Editing a minibinder against a tRNA methyltransferase

The target is tRNA (pseudouridine(54)-N(1))-methyltransferase from Methanosarcinales.

Target sequence: MRDIVIIGHKAKTSGDFSLNDLPGSAGRMDILCRCVSSALFLSFGMRRDVNVHLLLLGEPEPGKIIRFEGLHLRYLNPDERSSGSLIQKALQKTVTEKDIRSTPGVWVRNGDLNTLLASFEGRTLFYLREDGEDIRGLDREIRDPVFILGDHMGVTEEEEKQLLEAGAKIISVGPISLHSNHCITLLHNELDRAEAERGEIPGGEKLRAGE

Starting binder sequence: QFHFDFENKTQEEAKQEVKDVMDELRNSSGRRARYVRMKLQWAMTAFFLEFGDAIKELDKLYDELEAQ

All structures and binding changes described here are computed predictions, not measurements.

Versus the starting design, the binder edit Ile55 to Leu is predicted to bind better. Either side chain, projecting from helix 3, rests against target Tyr75. The differences lie elsewhere: binder Phe48 gains contact with target Ser85, and binder Asp59 gains a backbone hydrogen bond to target Arg74, while links to target Arg48 and Phe41 are lost. Leucine branches farther from the backbone than isoleucine, which may let the helices settle more comfortably. This variant becomes the baseline, the best design so far, on which further edits are made.

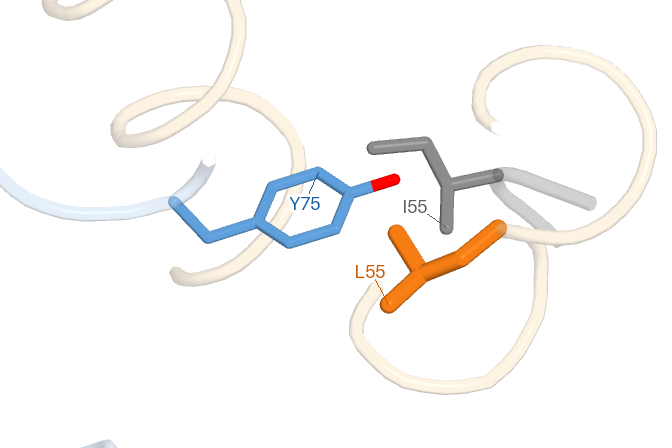
Binder Ile55 to Leu beside target Tyr75, with the old side chain gray, the new one orange and target residues blue. In every panel, a dashed line is a polar contact in that particular model; some don't hold up in repeat predictions, and the text doesn't count them.

On helix 3, Asp63 to Ser in the binder greatly weakens predicted binding. Aspartate forms a salt bridge with target Arg74, whereas the serine variant cannot be placed reliably on the target. Serine is short and neutral, so loss of the charge pair is a likely cause.

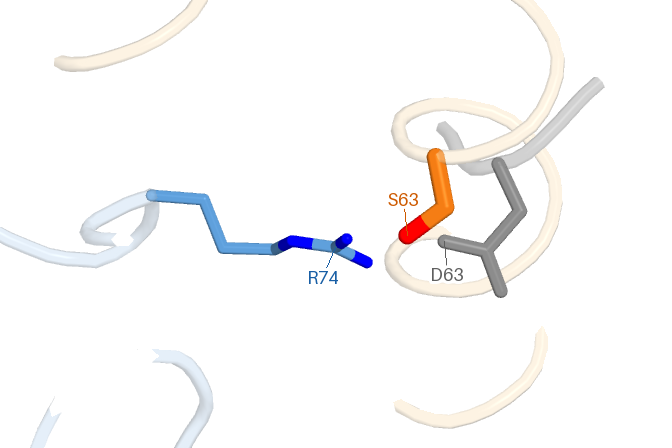
Binder Asp63 to Ser near target Arg74, with the variant laid onto the baseline's pose.

The Tyr62 to His variant's predicted affinity sinks far below the baseline. This helix 3 tyrosine lies against target Arg74 and hydrogen-bonds to target Arg208. With histidine, no dependable binding arrangement emerges. The smaller, more polar ring may be a poor substitute for tyrosine's broad face against an arginine.

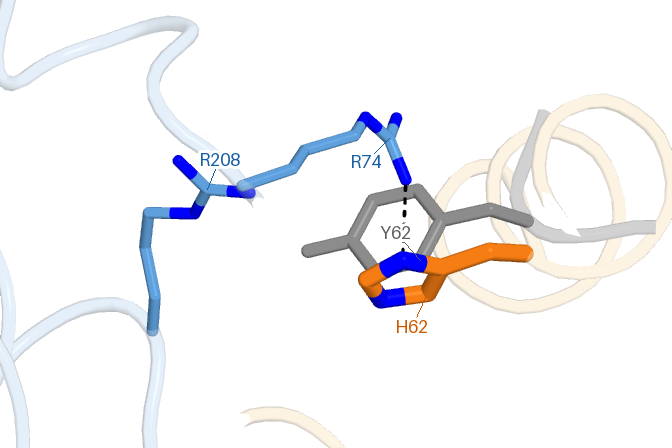
Binder Tyr62 to His, with target Arg74 and Arg208.

Compared with the baseline, Trp42 to His is expected to bind worse. From binder helix 2, tryptophan covers target Asn77 and Pro78, but histidine reaches only Asn77. Binder Tyr35 and Met38 also lose touch with target Phe44 and Phe41, respectively. Proline often stacks well on a large aromatic ring, and that pairing may steady this end of the helix.

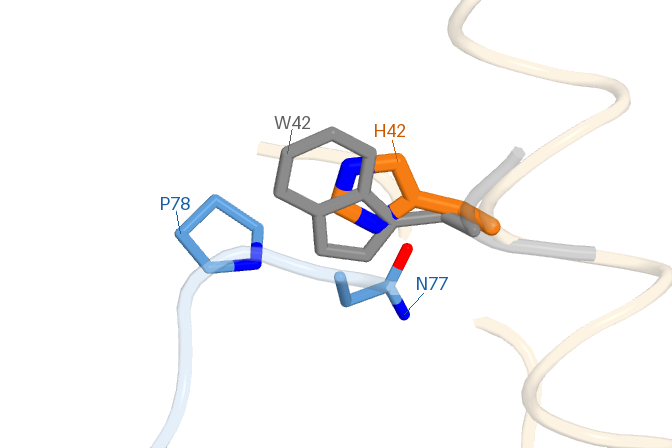
Binder Trp42 to His, with target Asn77 and Pro78.

Introducing a negative charge, Tyr62 to Glu in the binder sharply weakens modelled binding. Glutamate could in principle pair with target Arg74 or Arg208, the residues tyrosine contacts, yet the binder's placement becomes uncertain. Taken with the histidine result, this suggests that the site depends on tyrosine's size and shape, which an opposite charge does not replace.

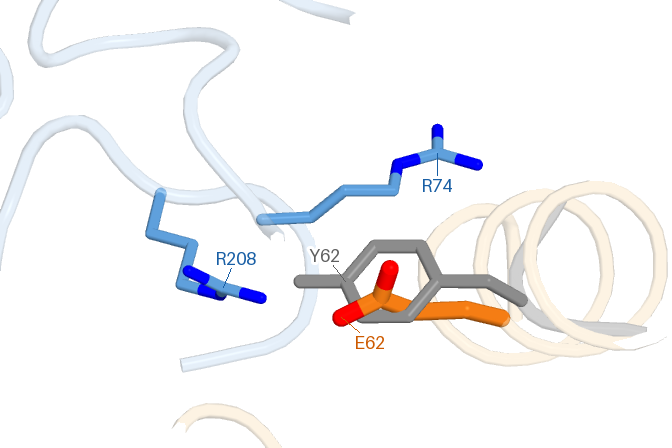
Binder Tyr62 to Glu near target Arg74 and Arg208, with the variant laid onto the baseline's pose.

The Asp63 to Gln variant's computed affinity falls far below the baseline. Glutamine can make hydrogen bonds but cannot reproduce aspartate's salt bridge to target Arg74, and the complex again has no trustworthy geometry. Since a short and a long neutral side chain both fare badly, the negative charge is probably what matters.

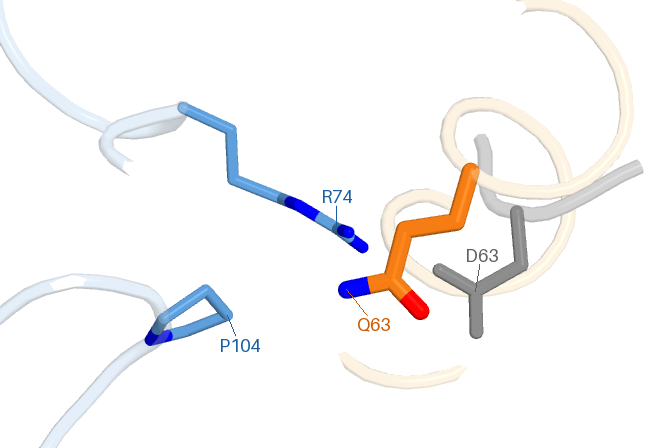
Binder Asp63 to Gln near target Arg74 and Pro104, with the variant laid onto the baseline's pose.

Versus the baseline, Phe48 to Tyr is predicted to bind far better. The phenylalanine on binder helix 2 sits among target Tyr75, Ser85, Leu86, Lys89 and Thr103. Tyrosine keeps all but Thr103 and adds hydrogen bonds to the backbone and side chain of target Ser85. Nearby, the backbone of binder Gly52 gains a hydrogen bond to target Lys89. The added hydroxyl appears to find polar partners while the ring keeps most of its packing. The baseline now carries both Tyr48 and Leu55.

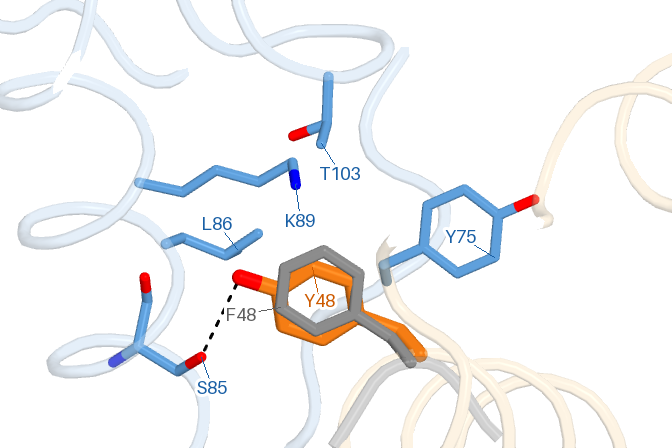
Binder Phe48 to Tyr, with target Tyr75, Ser85, Leu86, Lys89 and Thr103.

Replacing a ring with a small amide, Trp42 to Asn in the binder weakens predicted binding. Where tryptophan spans target Asn77 and Pro78, asparagine only grazes Asn77. As with histidine, binder Tyr35 parts from target Phe44 and binder Met38 from target Phe41. The repeated pattern supports the idea that a broad side chain here holds neighboring contacts in place.

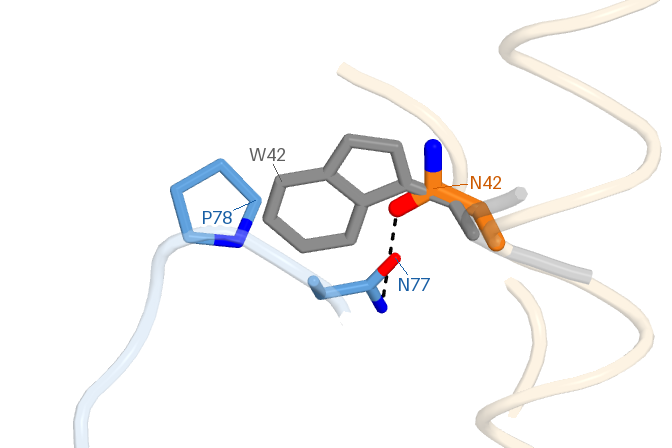
Binder Trp42 to Asn, with target Asn77 and Pro78.

The Ala33 to His variant's predicted affinity stays about level with the baseline. Alanine, on binder helix 2, has no consistent target partner, while histidine reaches target Arg208. That residue lies near the end of the target chain, where a contact may be too mobile to add much. The edit is not kept.

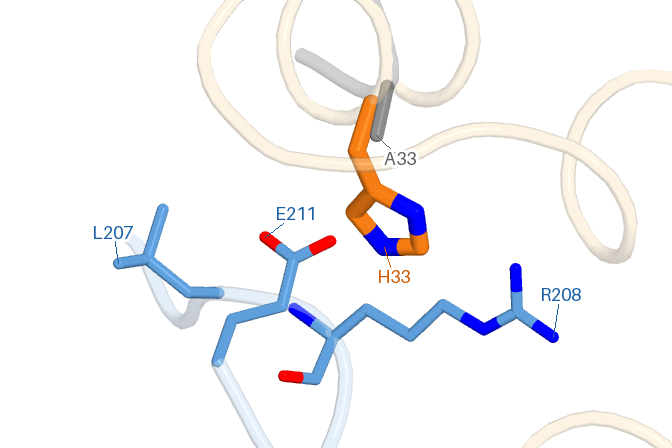
Binder Ala33 to His, with target Leu207, Arg208 and Glu211.

Set against the baseline, Met38 to Ile is expected to bind about equally well. The methionine on binder helix 2 touches Phe41, Phe44 and Gly45 in a target loop, and isoleucine retains Phe44 and Gly45. Another hydrophobic side chain seems adequate here, even without reaching target Phe41. The baseline keeps methionine.

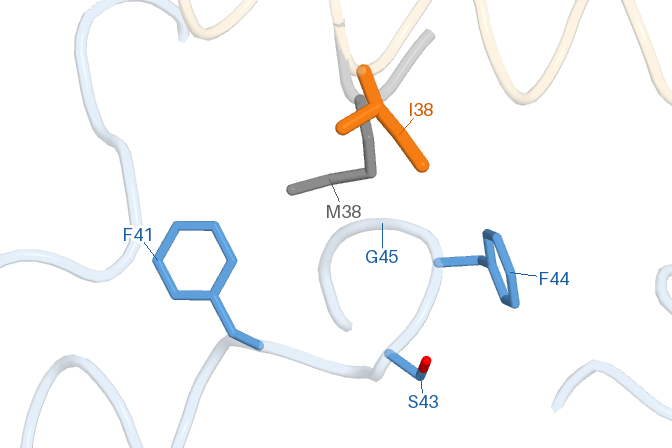
Binder Met38 to Ile, with target Phe41, Ser43, Phe44 and Gly45.

Restoring the original residue, Leu55 to Ile in the binder greatly weakens computed binding. Both isomers still meet target Tyr75. Binder Tyr48 picks up target Thr103, but binder Tyr35 loses target Phe44, and binder Met38 loses target Phe41 and Gly45. Leucine is thus favored with either aromatic residue at binder position 48. The direct contact does not explain why, though the distant losses suggest an effect on how helix 2 is seated.

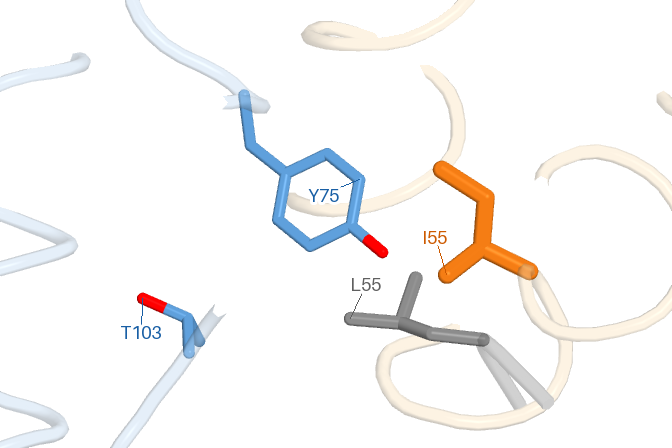
Binder Leu55 to Ile, with target Tyr75 and Thr103.

The Thr45 to His variant's modelled affinity drops below the baseline. Threonine, on binder helix 2, fits against target Tyr75, Leu76 and Asn77 and hydrogen-bonds to the Leu76 backbone. Histidine instead bonds to the target's Tyr75 backbone, Ser82 and Ser85, and leans on Ser82 and Leu86. The binder shifts, gaining some contacts while its Tyr35 and Met38 leave the target's Phe41 and Phe44 patch. The new hydrogen bonds apparently do not repay the displacement.

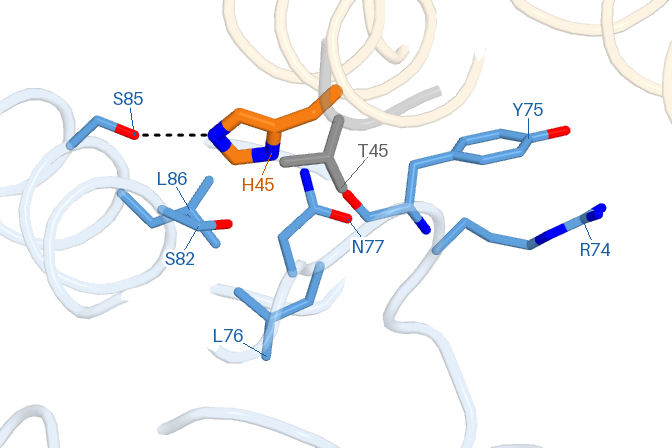
Binder Thr45 to His, with target Arg74 through Asn77, Ser82, Ser85 and Leu86.

Versus the baseline, Thr45 to Tyr is predicted to bind far worse. Tyrosine touches target Asn77 and Ser82 and bonds to the Ser82 backbone, giving up threonine's hold on target Tyr75 and Leu76. Binder Arg34 takes over from Tyr35 against target Phe44, and binder Gln41 loses its hydrogen bond to the target Arg74 backbone. Both replacements suggest that this spot suits a small polar side chain better than a ring.

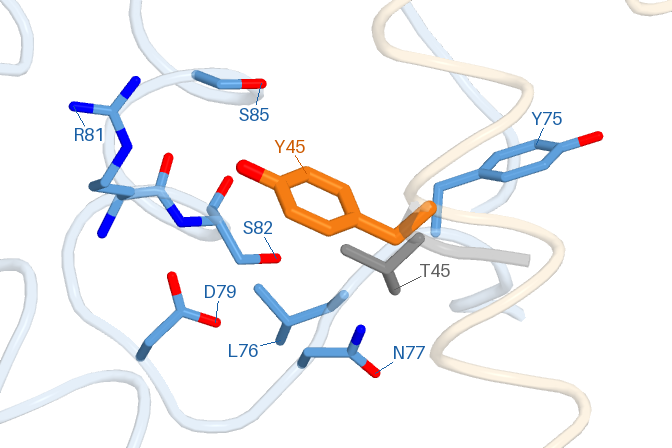
Binder Thr45 to Tyr, with target residues including Tyr75, Leu76, Asn77 and Ser82.

Keeping a hydroxyl but removing the ring, Tyr48 to Ser in the binder severely weakens predicted binding. Serine touches only target Tyr75, losing the packing against Ser85, Leu86 and Lys89 and the hydrogen bonds to Ser85. The salt bridge from binder Asp53 to target Lys89 also disappears. The ring is probably needed both to fill the space and to carry the hydroxyl to its partner.

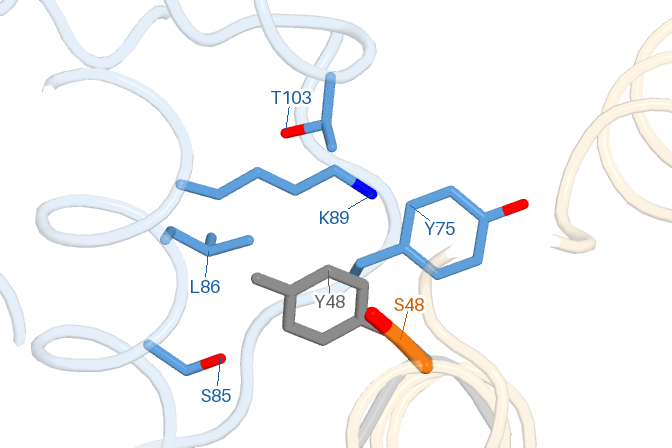
Binder Tyr48 to Ser, with target Tyr75, Ser85, Leu86, Lys89 and Thr103.

The Glu66 to Gln variant's expected affinity sinks below the baseline. This helix 3 glutamate pairs with target Arg208 in the starting design, but it has no persistent target contact in the baseline, and glutamine makes none either. Binder Asp59 does lose its backbone hydrogen bond to target Arg74. Local contacts leave the result unexplained, although weaker long-range attraction to the target's arginines is possible.

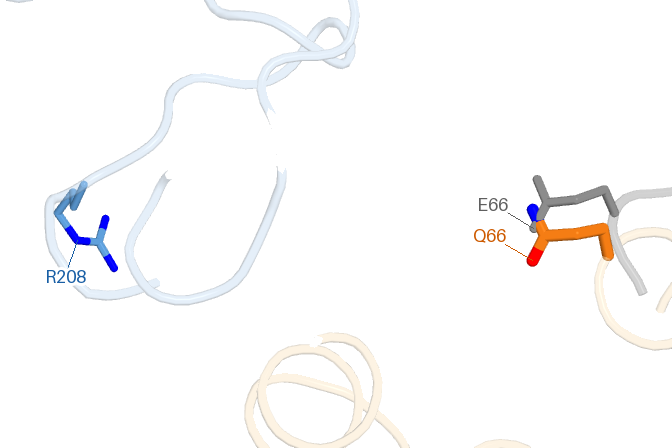
Binder Glu66 to Gln, with target Arg208.

Relative to the baseline, Leu49 to Asp is computed to bind far worse. The leucine on binder helix 2 merely brushes target Arg81, Ser82 and Ser85. Aspartate forms salt bridges with target Lys89 and Lys93, but with the binder docked in a different way. The charge may be poorly accommodated in the original arrangement, and the new salt bridges do not appear to compensate.

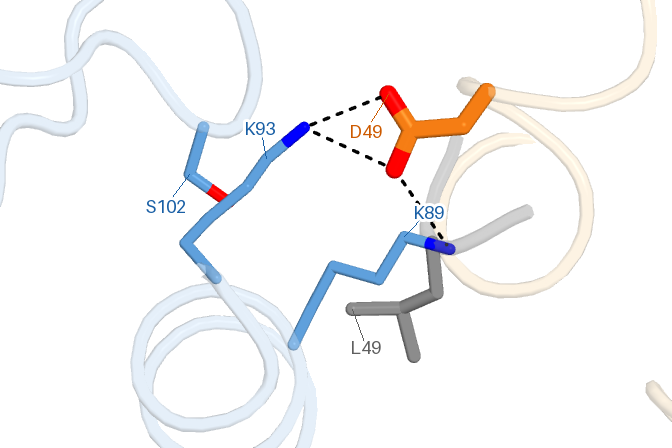
Binder Leu49 to Asp near target Lys89, Lys93 and Ser102, with the old binder laid onto the new pose.

On helix 1, Arg26 to Lys in the binder leaves predicted binding essentially as it is. Neither residue makes lasting contact with the target, and both are positively charged, so the interface presumably feels little difference. The edit is not carried forward.

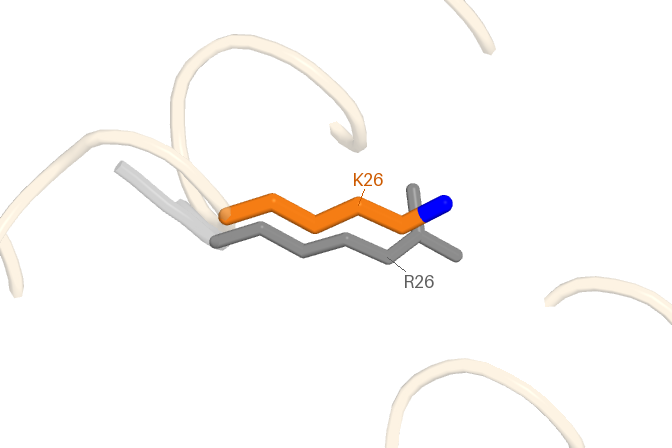
Binder Arg26 to Lys, with no target residue near enough to be drawn.

The best design overall combines Ile55 to Leu with Phe48 to Tyr. It is predicted to bind far better than the starting design, and its interface is modelled with confidence.

Final binder sequence: QFHFDFENKTQEEAKQEVKDVMDELRNSSGRRARYVRMKLQWAMTAFYLEFGDALKELDKLYDELEAQ

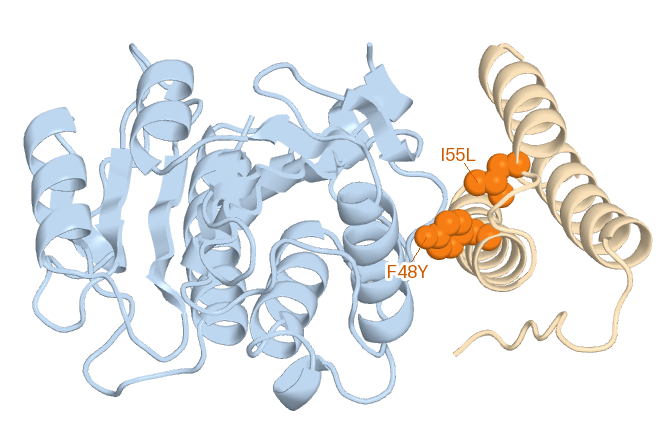
The whole final complex, with the target pale blue, the binder pale orange, and the changed side chains, Tyr48 and Leu55, as orange spheres.

The predictions favor a binder whose helices 2 and 3 grip the target loop from Arg74 to Pro78 and the neighboring target helix bearing Ser85 and Lys89. On binder helix 2, position 48 does best with tyrosine, which combines aromatic packing with hydrogen bonds to target Ser85. Binder position 45 suits a compact threonine that bonds to the target Leu76 backbone, and position 42 suits a tryptophan broad enough to reach target Pro78. Binder position 38 is more forgiving, accepting methionine or isoleucine against target Phe44.

On binder helix 3, the predictions favor leucine at position 55 against target Tyr75, and an aromatic and acidic surround for target Arg74: tyrosine at 62 and aspartate at 63, with glutamate retained at 66. Binder Asp59 and, in the preceding loop, Asp53 supply salt bridges to target Arg74 and Lys89, respectively, although no variant tests them directly. The changes to avoid are neutralizing the acids at binder positions 63 and 66, shrinking the aromatics at 42, 48 and 62, placing a ring at 45, returning to isoleucine at 55, and putting aspartate at 49. In these models, a new polar contact helps when it adds to the existing fit, and does not when it comes at the cost of that fit.